The starting design is an 85-residue minibinder that lays two helices against a largely helical target, a bacterial protein of CAZy family GH39, or possibly one domain of it.

Target sequence: MAAHVYLSPYYFSKLFKKYQGIGFNAWVNHQRMVSAKELLCHSDWSIASIARNLGFSQTSYFCKVFRQAYQVTPQAYRQQINARSQTEPF

Starting binder: MSEEEEEGEEAAEAAARVLLMMLARLRMLENMIEFAREEIEDSRRSGDERSYRQNVYLYRRLARRRRRLLRRIRRFLAAVEEASQ

Structure prediction before any mutation:
């Protein structure tokens, strides 16, 4: 009855080590930034809470990476979204 | 090493990379879902109706994404298993 995922532990570990290079880490950081935009848009979570949830130990570093990716700070991004909502679309 | 063995190894590495990406995304979703559950409970206890509704909406969105991703992972693993026969 139990569903079993068959993965060779040695093979998985070998490829995980190999794929922990620049390409995989860059992809993970990109996914963190995509998730950050969603949380800024659809939640009232603090910038610090968002950063911690996405795996950043320093809020300032999160803000730096976010600004590098999107050319705005997380706070400014959220303000822009809130300003667009002021017309109260239904 | 033969050309066929090299192609097979490259295909297996590509499959492993896709799986690792899906698992990393799943972990991110689960972390966000857990925090949203905590915010729902906190806002319920404090009577903050706006925060409550916002976090319930977010929770539902994240939960749907997690279910879809789990189906994709299951289908991907099934395809890998079939190809190894």

The binder's first helix runs from the target's Phe12, Leu15 and Phe16, past Trp27, to Trp45. Its second helix meets the target's Glu38 and the loop from Ser43 to Trp45. All structures and outcomes here are computed, and none is measured in a laboratory. Each trial edits the baseline, the best design so far.

Q: What does Met28→Trp do in the middle of the first helix?

A: It brings a large predicted loss. Methionine rests against the target's Val28 and Gln31, whereas the tryptophan variant has no reliable placement on the target. A rigid double ring may be too bulky where a flexible chain fits.

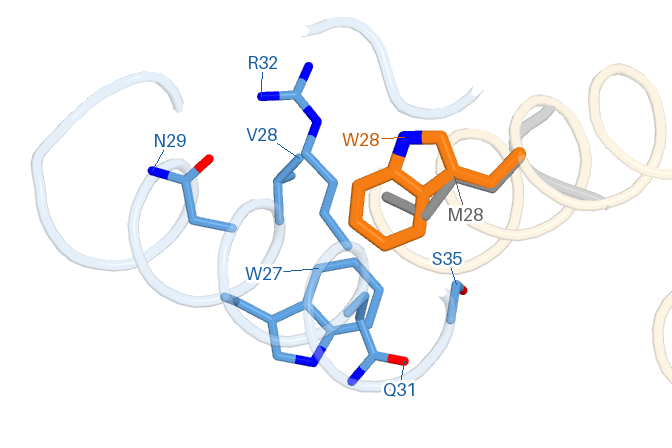
Met28→Trp near the target's Val28 and Gln31, with the old side chain gray, the new one orange and target residues blue, as in every close-up. Throughout, dashed lines are the polar contacts of just the one model drawn; the description keeps to bonds found in a majority of the models.

Q: How does Ala12→Arg fare, earlier in that helix?

A: It is favored by the calculation. Alanine has no consistent partner, while arginine reaches the target's Tyr6, plausibly laying its long chain against the ring. This comes despite binder Leu23 leaving target Phe12 and binder Leu77 leaving target Val5. Arg12 enters the baseline.

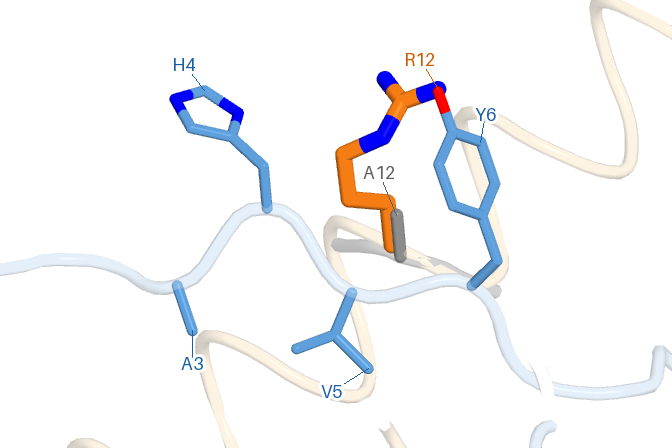
Ala12→Arg beside target residues Ala3 to Tyr6.

Q: What follows from Glu7→Tyr + Arg12→Phe + Phe35→Val?

A: The variant is far inferior by the score, and its position on the target becomes uncertain. In the baseline, Glu7 has no regular partner, Arg12 lies on target Tyr6, and Phe35 lies on target Trp45 and Ser49. Either of those contacts could matter, but we cannot separate the three edits.

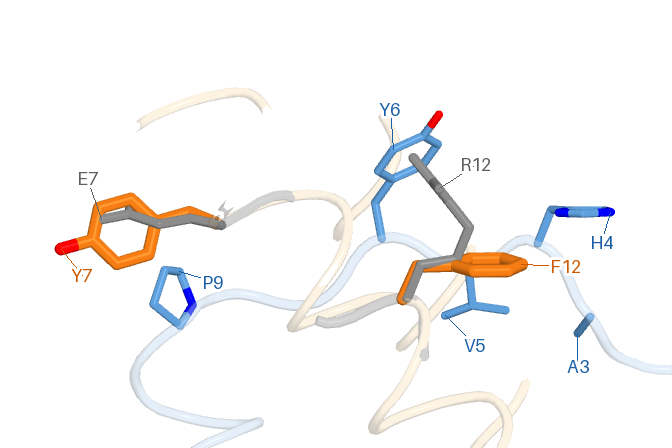
Arg12→Phe and Glu7→Tyr, shown with the target's Val5, Tyr6 and Pro9.

Q: And a larger ring, Phe35→Trp?

A: This comes out far behind in the prediction. Tryptophan keeps phenylalanine's target partners, Trp45 and Ser49, and adds Arg52 and Asn53. However, the binder shifts, and its Asn31 loses a backbone hydrogen bond with target Asn53. In this baseline, making room for the ring seems to cost more than it returns.

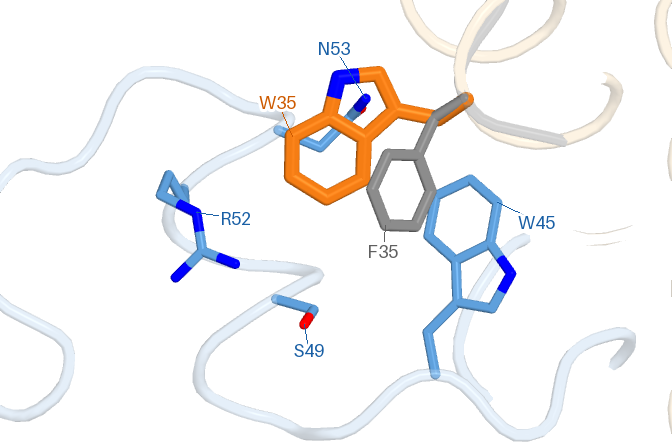
Phe35→Trp among the target's Trp45, Ser49, Arg52 and Asn53.

Q: What happens with Arg17→Ile, trading a charge for a branched hydrocarbon?

A: It is expected to be a much stronger binder. Arginine only grazes the target's Phe12 and Phe16, while isoleucine nestles against both, along with Leu15 and Gln20. A nonpolar side chain presumably suits this oily patch better than a charge that needs water.

The binder also repositions: Glu10 gains a backbone hydrogen bond with target Tyr19, Ala14 touches that ring, and Glu13 bonds to target Tyr11. Binder Met28 leaves target Val28, and binder Arg61 loses a bond to target His42. Ile17 joins Arg12 in the baseline.

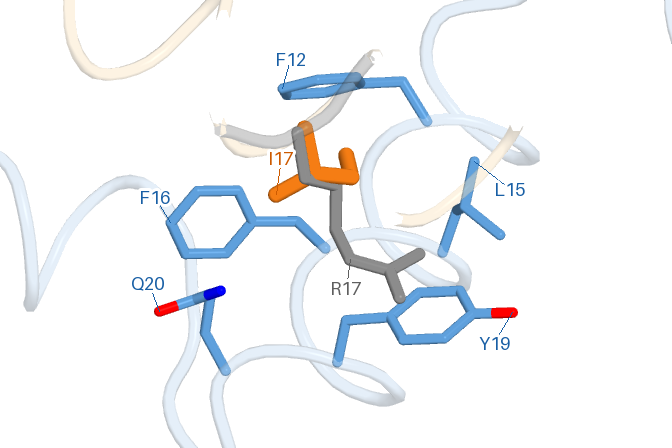
Arg17→Ile with the target's Phe12, Leu15, Phe16 and Gln20.

Q: Does reversing a charge with Glu10→Lys matter?

A: The prediction is essentially unchanged. Both residues make a backbone hydrogen bond with target Tyr19, which probably explains the indifference to charge. Binder Arg61 regains its bond to target His42, to no evident benefit, and the baseline stands.

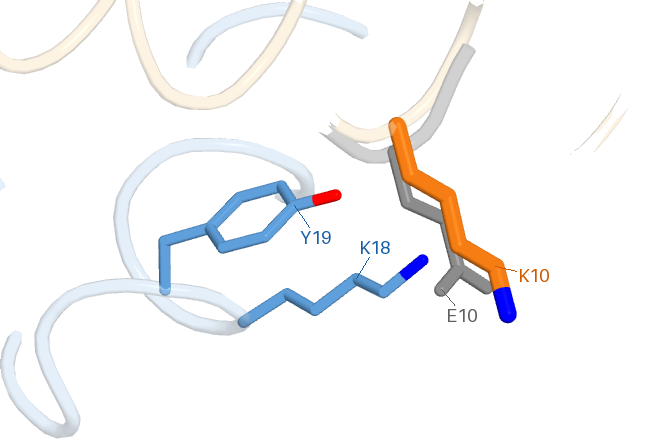
Glu10→Lys near the target's Lys18 and Tyr19.

Q: What does Phe35→Trp do now that Ile17 is present?

A: It comes out level in the prediction and is not kept. The ring again extends beyond target Trp45 and Ser49 to Arg52 and Asn53, but this time binder Asn31 gains a hydrogen bond to the backbone of Asn53. The repositioned binder may have more room for it. An edit's effect can depend on the design that receives it.

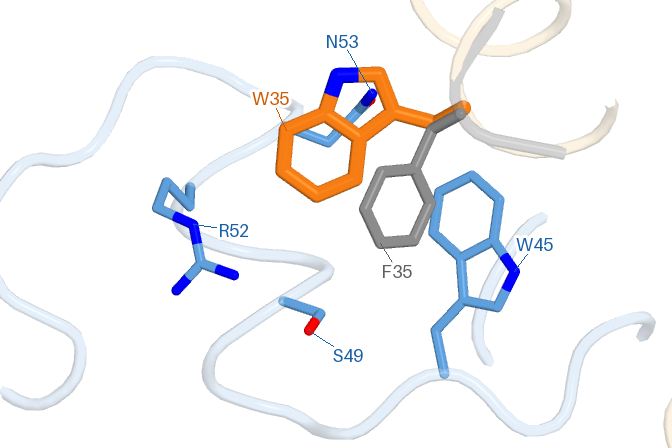
Phe35→Trp against the target's Trp45, Ser49, Arg52 and Asn53.

Q: Turning to the second helix, what about Gln54→Arg?

A: The calculation has no clear preference. Glutamine touches the target's His42 and Ser43. Arginine keeps Ser43, bonds to the backbone of Cys41 and forms a salt bridge with Asp44, as binder Arg50 now does too. Meanwhile binder Ser51 and Asn55 lose their hydrogen bonds to Asp44, so one polar arrangement appears simply to replace another. Gln54 stays.

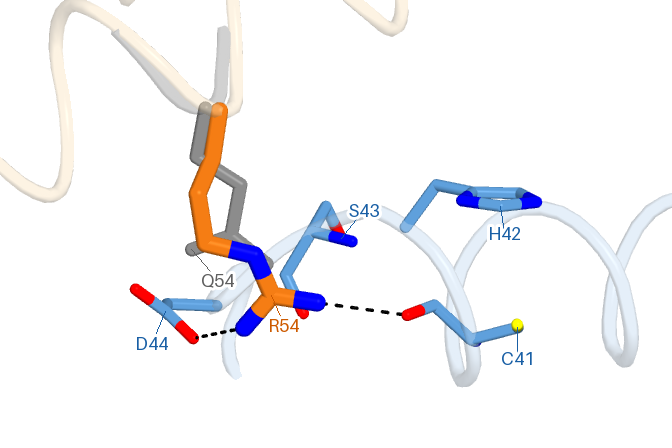
Gln54→Arg alongside target residues Cys41 to Asp44.

Q: Can the calculation tell Arg25→Lys from the baseline?

A: The two are about equal by the score. Either side chain leans on target Trp27, and both offer a long, positively tipped chain that can lie along an aromatic face. Arg25 remains.

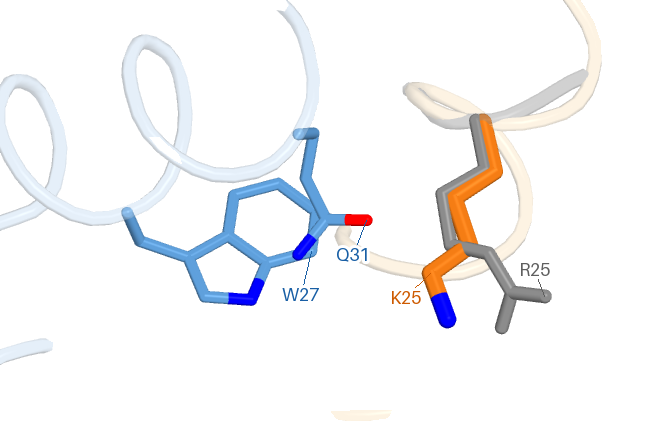
Arg25→Lys near the target's Trp27 and Gln31.

Q: What comes of shortening a side chain with Leu20→Ala?

A: There is no appreciable predicted gain or loss. Alanine still touches target Phe12, as leucine does, suggesting that the helix is close enough here for a methyl group to serve. Leu20 is retained.

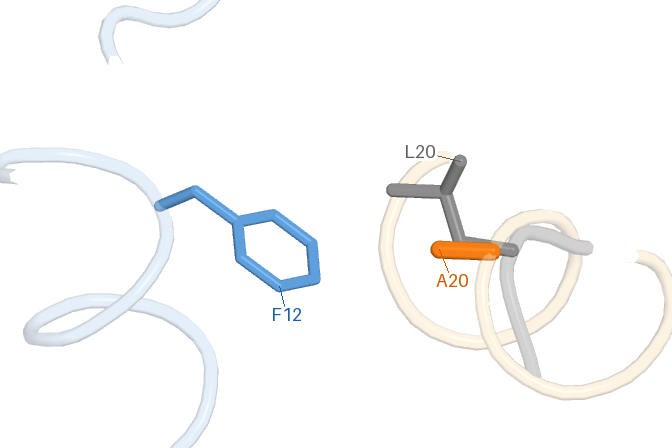
Leu20→Ala beside the target's Phe12.

Q: How does Glu10→Arg compare?

A: It is expected to bind about as well as the baseline, which is kept. The backbone hydrogen bond with target Tyr19 survives, as it does with lysine. Again, the side chain seems to matter little.

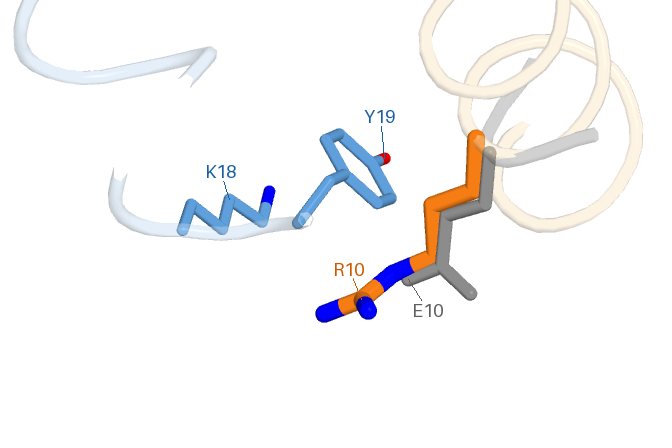
Glu10→Arg with the target's Lys18 and Tyr19.

Q: What is the effect of Phe35→Val + Arg61→Asn + Arg65→Leu, across both helices?

A: The set is strongly disfavored by the calculation, and no dependable pose emerges. It removes the ring that lies on target Trp45 and both arginines that form salt bridges with target Glu38, with Arg61 also touching His42. Both variants carrying Val35 fare badly, but neither tests it alone.

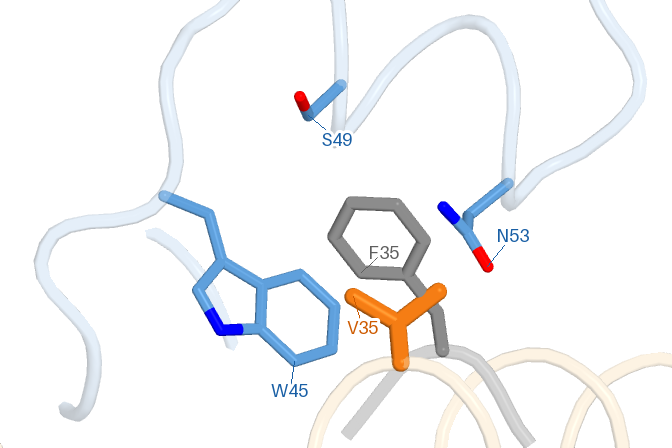
Phe35→Val near the target's Trp45, Ser49 and Asn53.

Q: Where does Glu13→Tyr leave us?

A: It leaves us about even in the prediction. Glutamate hydrogen-bonds to the target's Tyr11 and Tyr19 and touches Leu15, whereas tyrosine lies against Leu7, Tyr11 and Leu15. Binder Glu10 swaps its backbone bond with Tyr19 for a different hydrogen bond to that residue. New packing seems to offset lost polar contacts, and Glu13 stays.

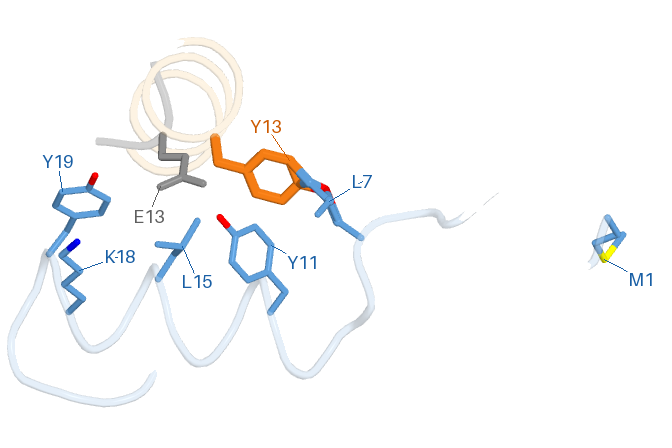
Glu13→Tyr among the target's Leu7, Tyr11, Leu15 and Tyr19.

Q: What do Leu20→Ala + Phe35→Trp + Gln54→Arg amount to together?

A: The combination is neither superior nor inferior by the score. Ala20 holds target Phe12, Trp35 spreads to target Arg52 and Asn53, and Arg54 pairs with target Asp44 while binder Ser51 and Asn55 let go of it. These individually neutral edits stay neutral together, and none is adopted.

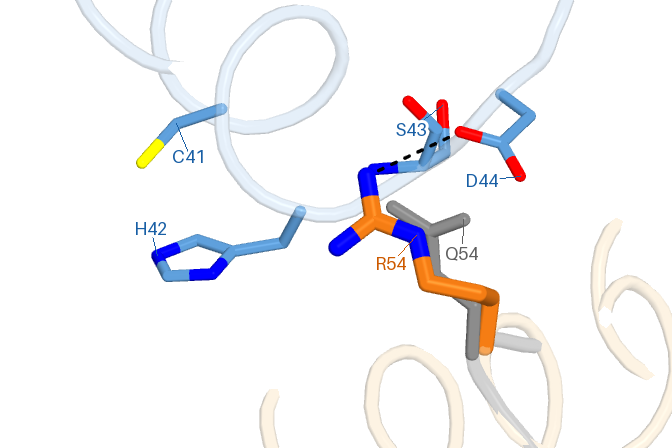
Gln54→Arg with the target's His42, Ser43 and Asp44.

Q: How is a single aromatic ring received, as in Met28→Tyr?

A: It is expected to be a weaker binder. Methionine now lies against the target's Gln31 and Arg32. Tyrosine gives up Gln31, hydrogen-bonds to Arg32 and reaches Leu54. Taken with the tryptophan result, this suggests that the site prefers a slim, flexible chain, even over a ring offering a hydrogen bond.

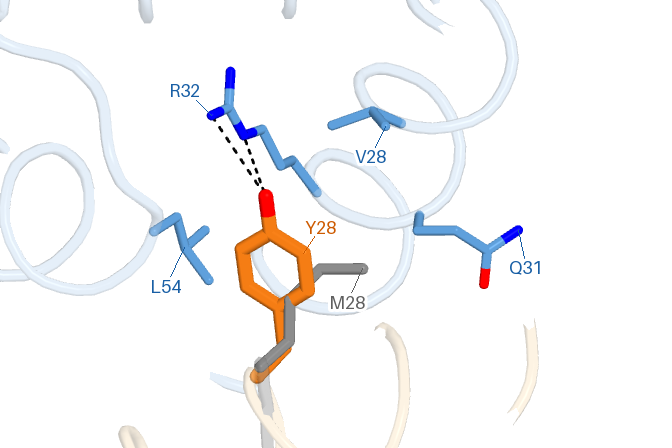
Met28→Tyr near the target's Gln31, Arg32 and Leu54.

Q: What about Asn55→Ile, making a second-helix position nonpolar?

A: The predicted loss is large. Asparagine hydrogen-bonds to the target's Asp44 and Trp45, while isoleucine merely rests on Trp45. Its hydrocarbon cannot replace those bonds, and new packing elsewhere, such as binder Leu58 on target His42, evidently does not compensate.

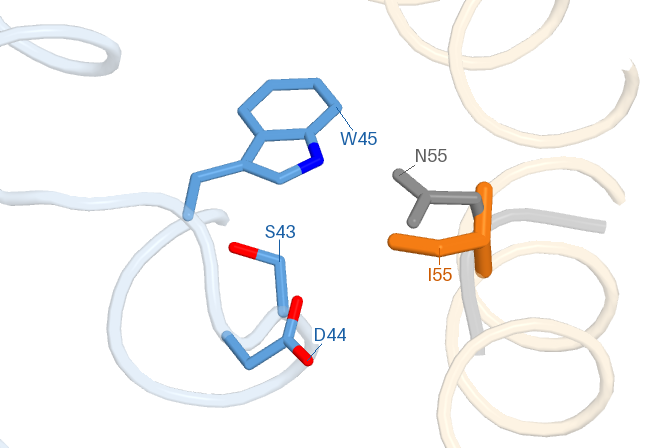
Asn55→Ile beside the target's Ser43, Asp44 and Trp45.

Q: Does the flexible chain of Asn55→Met behave differently?

A: It too is far inferior by the score. Methionine touches target Ser43 and makes neither of asparagine's bonds. Binder Ser51 also loses target Asp44, and binder Leu58 loses target Leu39. Since the Arg54 variants shed the bond between Asn55 and Asp44 without penalty, the bond to Trp45 may be the more important one.

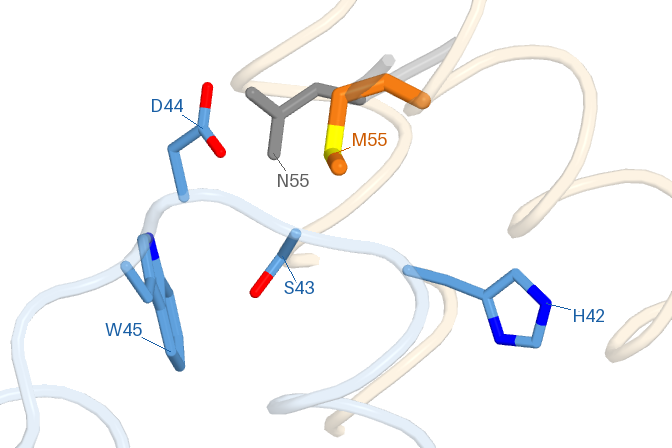
Asn55→Met alongside target residues His42 to Trp45.

Q: What results from Ala24→Ile + Phe35→Met + Arg65→Phe?

A: Together they come out ahead in the prediction. Ile24 adds target Phe24 to alanine's contact with Trp27, plausibly filling space beside those rings. Met35 keeps target Trp45 and exchanges Ser49 for Asn53. Phe65 lies against target Glu38 in place of a salt bridge, and binder Asn55 releases Asp44 while still bonding to Trp45. No edit can be credited alone, and all three enter the baseline.

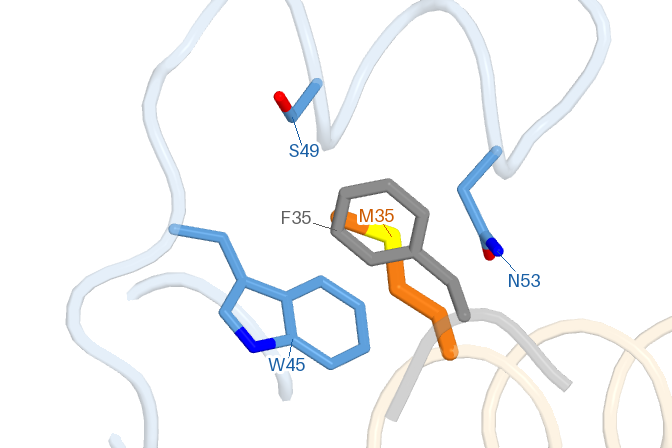
Phe35→Met with the target's Trp45, Ser49 and Asn53.

Q: And how does Glu10→Ala + Ile17→Gln + Met21→Leu fare?

A: It is expected to be a much weaker binder. Ala10 scarcely reaches target Tyr19, losing the backbone bond, and binder Glu13 loses its bond there too. Gln17 hydrogen-bonds to target Gln20 and touches Phe16 and Tyr19, but abandons Phe12 and Leu15. Leu21 keeps methionine's target partners, Phe16, Gln20 and Trp27. A polar residue on the oily patch is a likely culprit, though this trial does not isolate it.

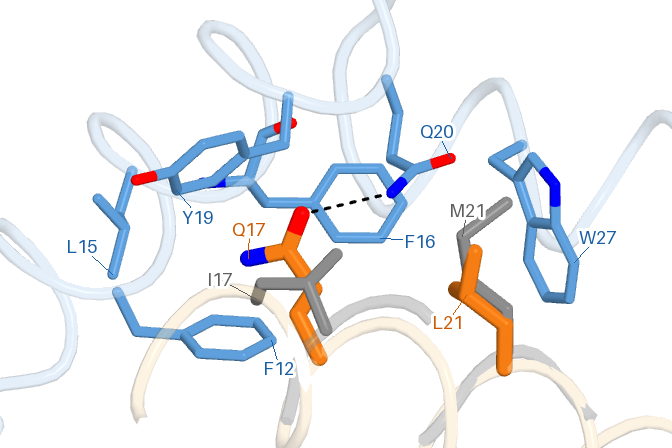
Ile17→Gln and Met21→Leu among the target's Phe12, Leu15, Phe16, Gln20 and Trp27.

The best design overall carries Ala12→Arg + Arg17→Ile + Ala24→Ile + Phe35→Met + Arg65→Phe. It comes out far ahead of the start in the prediction, with a confidently modelled interface.

Final binder: MSEEEEEGEEAREAAAIVLLMMLIRLRMLENMIEMAREEIEDSRRSGDERSYRQNVYLYRRLARFRRRLLRRIRRFLAAVEEASQ

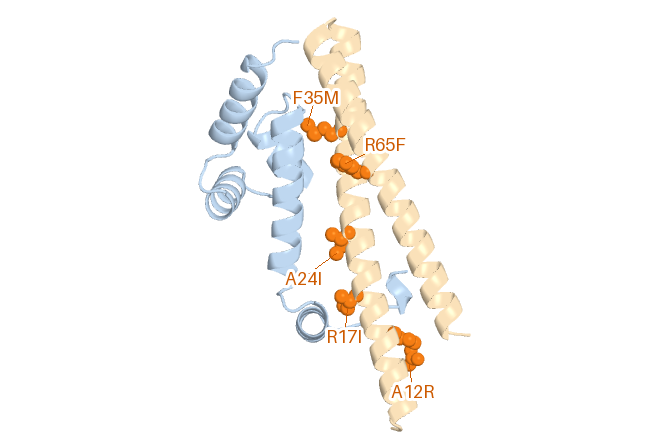
The whole final complex, with the target pale blue, the binder pale orange and side chains that differ from the start as orange spheres.

So what does this target want from a binder? The predictions favor nonpolar side chains along the first helix, above all isoleucine at binder position 17, against the target's Phe12, Leu15 and Phe16. Met21 and Ile24 continue that surface toward target Trp27, although neither is tested alone. Binder position 28 does best with methionine, and position 35 works with phenylalanine or, in combination, methionine against target Trp45. Arg12 is favored when introduced, though its contact with target Tyr6 does not persist in the final model.

On the second helix, the predictions favor Asn55 hydrogen-bonding to target Trp45. Binder Arg61 keeps a salt bridge with target Glu38, while the one from position 65 appears dispensable. Binder positions 10, 13, 20, 25 and 54 tolerate the single edits tried.

The calculations argue against aromatic rings at binder position 28 and nonpolar replacements at 55. They also suggest caution with polar or charged residues at 17, and with valine or, depending on the pose, tryptophan at 35.